The target was a carboxypeptidase-like regulatory domain-containing protein from Dyadobacter, possibly just one domain of it. The site was a surface of β-strands bordered by loops and short helical segments, and the binder was a nanobody, numbered here sequentially rather than by an antibody scheme.

Target sequence: MHLLTIIHLQSCFLKQDRTTTVYGTITDQNGEPVDSILVTAQGSKHVKYEIFDEAFTDETGHYELVADVPRQAHSVNVVIPFSLNKNPKFGKHFKDYLVFKNEIRTLNCCNLDIGGKTRYDFQLIAK

Starting nanobody: QVQLVESGGGLVQAGGSLRLSCAASGRTSDTVSMGWFRQAPGKERDIVAAINFKRDRTYYADSVKGRFTISRDNAKNTVYLQMNSLKPEDTAVYYCNALGFYDSNGQLYDSWGQGTQVTVSS

Structure prediction before any mutation:
Amino acid sequence: MHLLTIIHLQSCFLKQDRTTTVYGTITDQNGEPVDSILVTAQGSKHVKYEIFDEAFTDETGHYELVADVPRQAHSVNVVIPFSLNKNPKFGKHFKDYLVFKNEIRTLNCCNLDIGGKTRYDFQLIAK
Amino acid sequence: QVQLVESGGGLVQAGGSLRLSCAASGRTSDTVSMGWFRQAPGKERDIVAAINFKRDRTYYADSVKGRFTISRDNAKNTVYLQMNSLKPEDTAVYYCNALGFYDSNGQLYDSWGQGTQVTVSS
């Protein structure tokens, strides 16, 4: 690894690429994939929430969000919105979820490393 | 507040096509994505298709993949749903919705159009 290569990589970090990726799968309590679940990447600036990206899970229960996090946002989270109107499959059938960060169960949901790539899996809990 | 107006519904024979439009007006600059939902009589409202404005990513429910195409016109703040190879089970009121806002109370902003009826006869 030459010094020039190291300087080139550090120049990319100095431009502060804040592109933040979260991905994973959503399953039910039987481990079966759950499609059509809205998932959002959002952050707070002052007292306002902003949505940076959102997607519905596919037929394998997979989602991926790629958020361009502005400098004014100091945090970004992945969220499954509790909204019957915007997330009807979730609101109709489920009341909660278990969270796995990088395949490890966590109660500390659901911050993302700005500029990084994080895996969050959710197991939905039926009503 | 975003105002949404759907149009393009109607009666069509099975195998036919329709194109729905959803014109957005008012405060549209914070809209991240828009989606089409449908509700058949006696059934719950379900997602049909969605498009993310930042990366033009699309989502389709399995029941419509390959037959429906969602698209947008950035200059007109309009989202379209091209519906091909229509089946009687596609009969429903179709609604568009703007996703991605929270209001000042921290509630997910819920902006819906009035709906447009699509009826597919056999």
């Amino acid at each position: 690894m030459h010094l020039l290569t190291i300087i080139h990589l550090q120049s990319c970090f100095l431009k502060q690429d804040r592109t933040t990726t979260v991905y994973g799968t959503i399953t039910d309590q039987n481990g079966e994939p759950v499609d059509s679940i809205l998932v959002t990447a959002q952050g707070s600036k002052h007292v306002k929430y902003e949505i940076f990206d959102e997607a519905f899970t596919d037929e394998t229960g997979h989602y991926e969000l790629v958020a361009d996090v502005p400098r004014q946002a100091h945090s970004v989270n992945v969220v499954i919105p509790f909204s019957l109107n915007k997330n009807p499959k979730f609101g109709k059938h489920f009341k909660d979820y278990l969270v796995f960060k990088n395949e490890i169960r966590t109660l500390n949901c659901c911050n993302l490393d700005i500029g990084g790539k994080t895996r969050y899996d959710f197991q939905l809990i039926a009503k | 507040q975003v105002q949404l107006v759907e149009s393009g519904g109607g009666l069509v024979q099975a195998g036919g096509s329709l194109r729905l439009s959803c014109a957005a007006s008012g405060r549209t600059s914070d809209t991240v994505s828009m989606g089409w939902f449908r509700q058949a009589p006696g059934k719950e409202r379900d997602i049909v298709a969605a498009i993310n404005f930042k990366r033009d990513r699309t989502y389709y429910a399995d029941s419509v993949k390959g037959r429906f195409t969602i698209s947008r016109d950035n200059a007109k703040n309009t989202v379209y749903l091209q519906m091909n190879s229509l089946k009687p089970e596609d009969t429903a009121v179709y609604y568009c919705n703007a996703l991605g806002f929270y209001d000042s109370n921290g509630q997910l902003y819920d902006s819906w159009g009035q709906g447009t009826q699509v009826t597919v006869s056999s």

Nothing was measured: the structures were computed, and every effect on binding was judged from how a prediction model rated the interface. Each variant was built on the incumbent, the best design up to that point. The starting nanobody had no reliable pose on the target.

The first variant, Y59→L/G100→L, weakened predicted binding. It removed an aromatic ring from CDR2 and put a side chain on a flexible glycine in CDR3. Neither it nor its parent docked convincingly, so there were no contacts to explain the difference, and the starting design remained the incumbent.

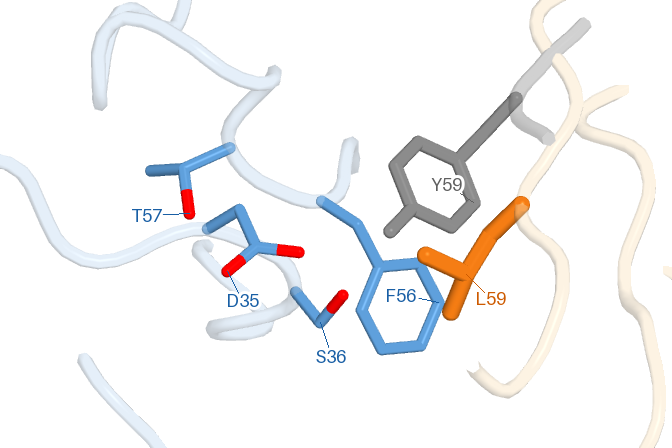
Y59→L near target D35, S36, F56 and T57, with the old side chain in gray, the new one in orange and target residues in blue. In every panel, a dashed line is a polar contact in that particular model; the text counts only contacts that most of the models share.

V32→I, in CDR1, was predicted to stabilize the complex and became the incumbent. A defined pose now appeared, with I32 lying against the target strand at I51, F52, D53 and E54. Isoleucine keeps valine's β-branch and adds one carbon, which may have helped it reach that surface.

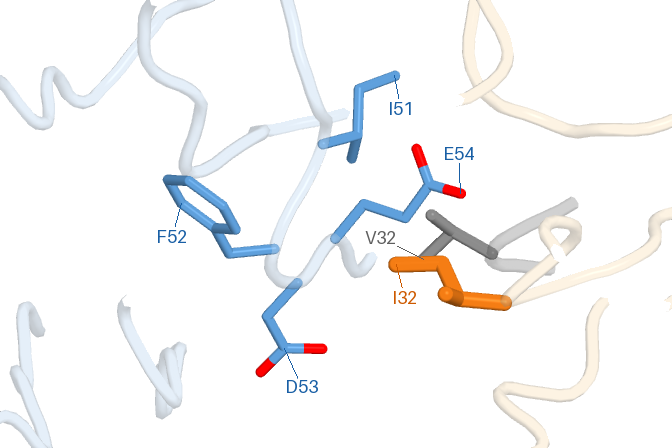
V32→I beside target I51, F52, D53 and E54.

With L99→A in CDR3, predicted binding was weaker. The leucine had rested on target L38, E54 and F56, whereas alanine only grazed E54 and K86. The interface rearranged: binder D110 gained a salt bridge to target K86, but the backbone hydrogen bonds from binder A98 to K86 and from binder G100 to target E54 disappeared. The larger side chain probably both covered a hydrophobic patch and held the loop in register.

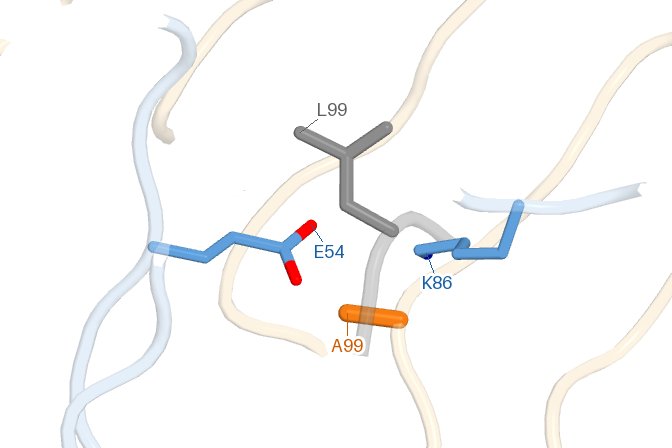
L99→A with target E54 and K86, the old binder superposed on the new pose.

S104→W, further along CDR3, was predicted to destabilize the complex. Like the serine, the tryptophan merely brushed target K48, so its ring bought no new packing. Elsewhere, binder F37 shifted from target K86 to P88, binder L99 left target L38, and binder R57 left target A55. The added bulk seemed to have disturbed the fit at a distance.

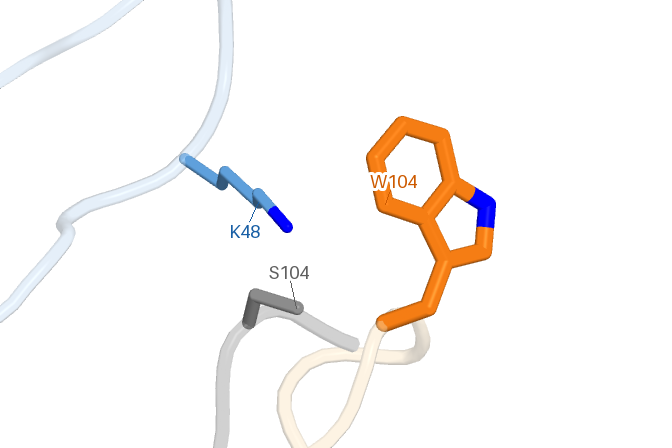
S104→W near target K48, with the old binder overlaid on the new pose.

Predicted binding was weaker for Y59→N. In the incumbent, this CDR2 tyrosine hydrogen-bonded to target S36 and packed against S36 and F56; with asparagine, the model no longer placed the nanobody reliably. Asparagine can form hydrogen bonds but lacks the reach and flat face of a ring, which were likely what mattered.

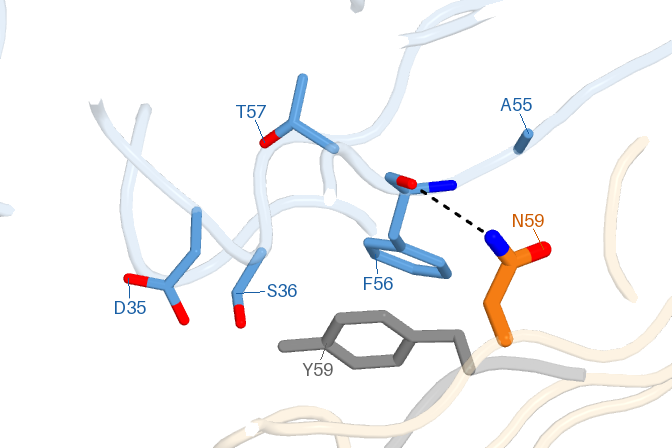
Y59→N alongside target S36, A55, F56 and T57.

R55→F, also in CDR2, made predicted binding much weaker. The arginine had lain against target V66, and the variant had no dependable pose. With target D53 and D68 nearby, this spot plausibly suited a flexible, positively charged side chain better than a rigid, uncharged ring.

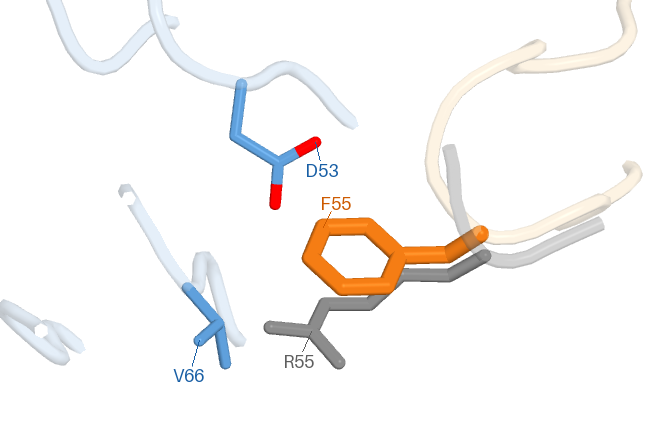
R55→F near target D53 and V66.

A98→L, near the base of CDR3, was predicted to stabilize the complex greatly and became the incumbent. Residue 98 made the same backbone hydrogen bond to target K86 before and after, and its neighbor L99 now gained one to K86 too. The leucine side chain added no target contact, so it may have acted indirectly, bracing CDR3 in a shape that presented its backbone to the target.

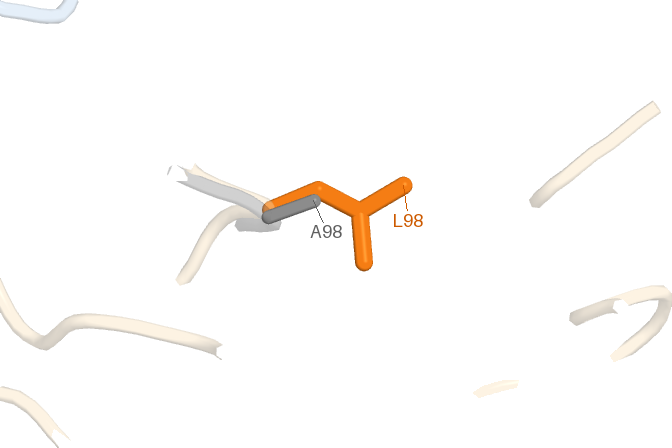
A98→L, with no target residue close enough to be drawn.

The CDR2 pair R55→K/Y59→W gave stronger predicted binding and was carried forward. R55 had by then been packing on target V66, hydrogen-bonding to its backbone and forming a salt bridge with target D68. Lysine kept the V66 interactions and added packing on target D53, although the salt bridge was absent from this model. Tryptophan preserved the tyrosine's packing on target S36 and F56 and traded the S36 hydrogen bond for one to the backbone of target T57. Both mutations conserved the character of their positions, and neither could be credited separately.

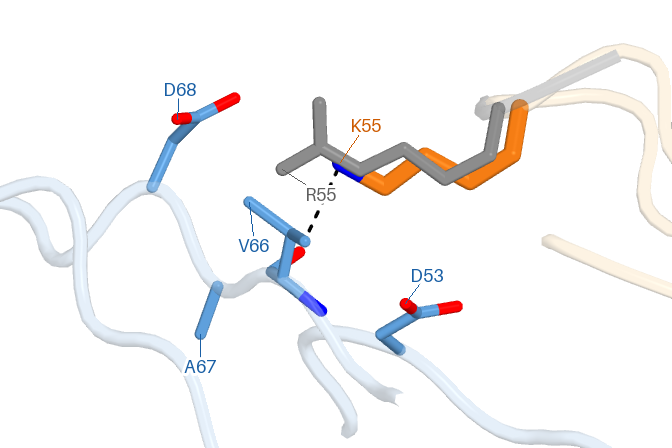
R55→K among target D53, V66, A67 and D68.

I32→F was predicted to destabilize the complex severely. Isoleucine had fitted against target I51, D53 and E54, while phenylalanine left the nanobody without a credible pose. The ring was probably too large for the space between CDR1 and the strand.

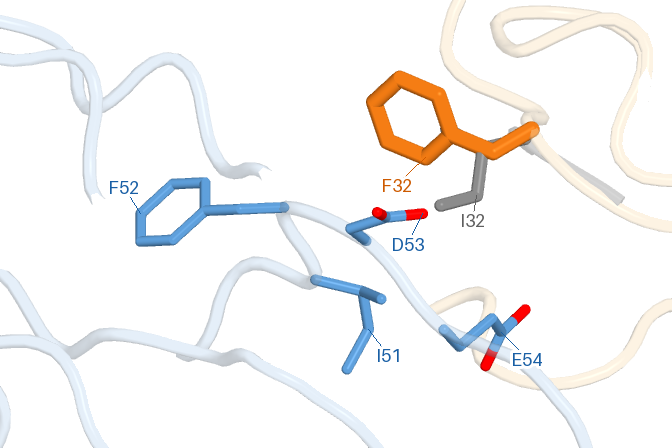
I32→F beside target I51, F52, D53 and E54.

I32→V/L99→I left predicted binding about the same, and the incumbent stayed. Valine still touched target I51 and E54 but not D53. I99 covered target L38, E54 and F56 as leucine had, though without the backbone hydrogen bond to K86, and binder S33 gained a backbone hydrogen bond to target E54. Valine at 32 was therefore compatible with a defined pose in this background.

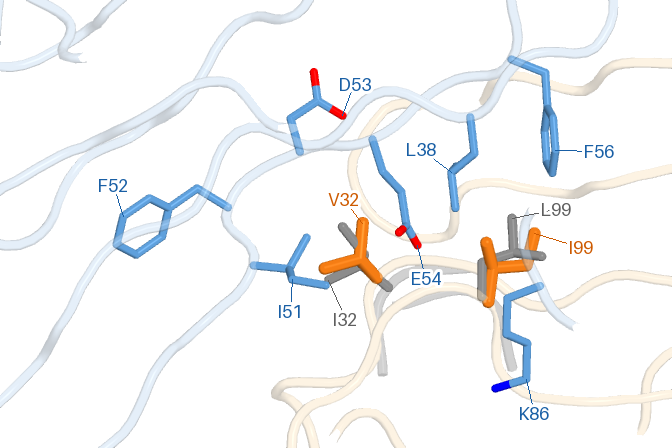
I32→V/L99→I with target L38, I51, D53, E54, F56 and K86.

Predicted binding was stronger with F101→Q/L108→I, which became the incumbent. Both CDR3 positions touched the target only lightly: 101 grazed I51 and, as glutamine, also E54, while 108 grazed P81 and S83 and, as isoleucine, also K86. Such marginal contacts did not explain the gain or show which mutation supplied it.

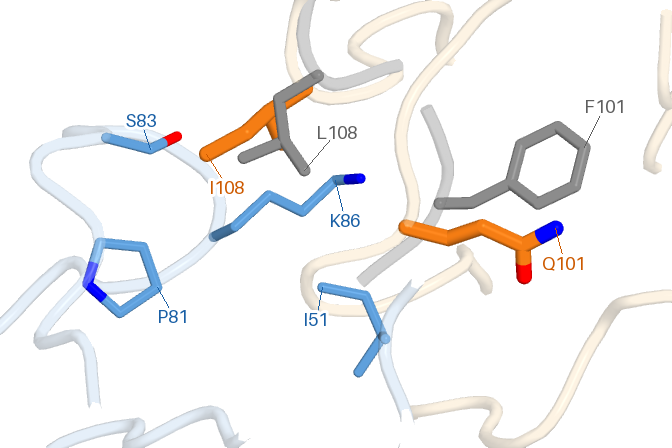
F101→Q/L108→I near target I51, P81, S83 and K86.

For I32→L/Y102→I, predicted binding was far weaker. L32 packed on target I51 and F52 but no longer on D53 or E54. In CDR3, Y102 had hydrogen-bonded to target Q42 and packed on Q42, Y49 and I51; isoleucine touched Y49, E50 and I51 but lost Q42 altogether. Binder K55 also lost its packing on target D53 and the D68 salt bridge it had regained in the incumbent, while binder K54 paired with D68 instead. Either mutation, or both, could have been responsible.

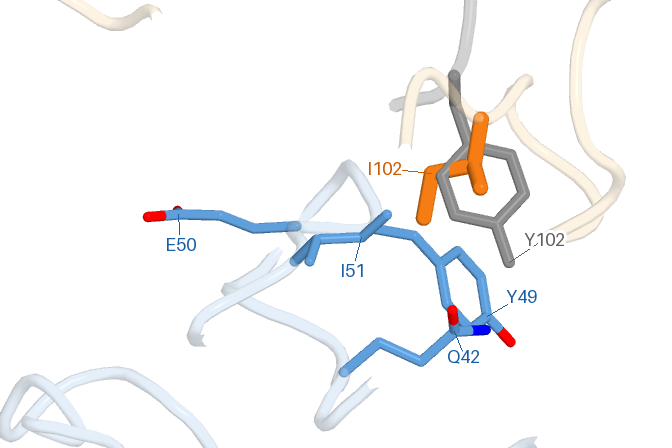
Y102→I with target Q42, Y49, E50 and I51.

Q101→M was predicted to destabilize the complex. Methionine made firmer contact than glutamine, settling against target P81, S83 and K86. However, the hydrogen bonds from the binder's L99 backbone to target K86, G100 backbone to target E54 and Y102 to target Q42 were lost, while the G100 backbone bonded to K86 instead. The new packing apparently pulled CDR3 out of register.

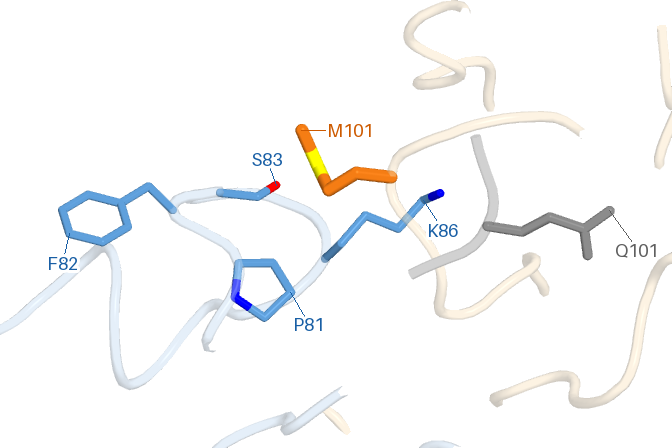
Q101→M near target P81, F82, S83 and K86, with the old binder superposed on the new pose.

G100→M/D110→G, both in CDR3, produced no clear change in predicted binding and was not kept. M100 retained the backbone hydrogen bond to target E54 and added packing on target L38, T40, I51, P81 and K86. Glycine at 110 gave up the aspartate's hydrogen bond and packing with target N85, which binder framework residues F37 and I47 now contacted. Gains and losses may have canceled, but the mutations were not tested singly.

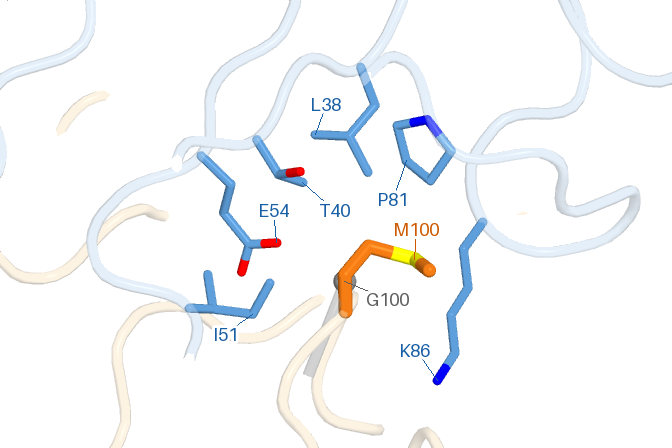
G100→M among target L38, T40, I51, E54, P81 and K86.

L99→H/Y109→P was predicted to destabilize the complex substantially. L99 had covered target L38, E54 and F56, and both CDR3 residues had made backbone hydrogen bonds to target K86; the variant had no trustworthy pose. Histidine brought polarity to a largely hydrophobic patch, and proline removed a backbone NH and constrained the loop, so either could have done the damage.

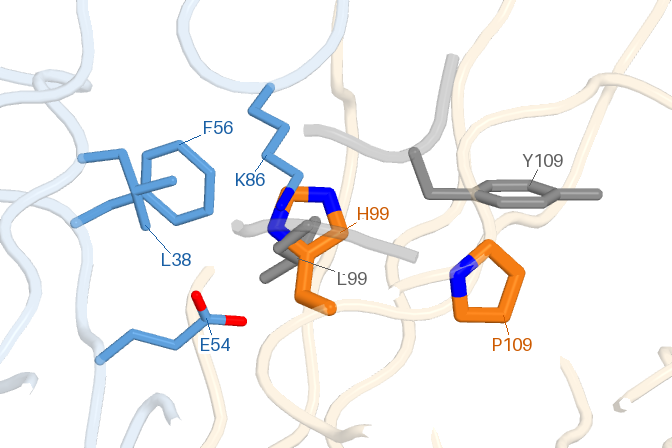
L99→H/Y109→P near target L38, E54, F56 and K86.

The best design overall carried V32→I, R55→K, Y59→W, A98→L, F101→Q and L108→I. Its modelled interface was confident, and its predicted binding was far stronger than that of the starting nanobody.

Final nanobody: QVQLVESGGGLVQAGGSLRLSCAASGRTSDTISMGWFRQAPGKERDIVAAINFKKDRTWYADSVKGRFTISRDNAKNTVYLQMNSLKPEDTAVYYCNLLGQYDSNGQIYDSWGQGTQVTVSS

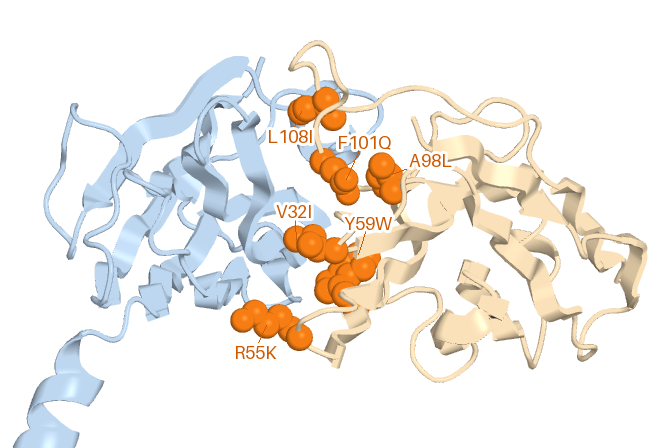
The final complex, with the target in pale blue, the binder in pale orange and side chains that differ from the start as orange spheres.

Overall, the predictions favored a CDR3 whose backbone bonded to target K86 and E54, supported by leucine at binder position 98. They favored a branched aliphatic residue at 99 over target L38 and F56, and a compact β-branched one at 32 against target I51 and E54. In CDR2 they preferred a flexible cation at 55, near target D53, V66 and D68, and an aromatic ring at 59, against target S36 and F56. Y102, reaching target Q42, looked worth keeping, though it was never changed alone. They disfavored phenylalanine at 32 or 55, small side chains at 59 or 99, tryptophan at 104, and extra packing, as with methionine at 101, that came at the expense of CDR3's hydrogen bonds.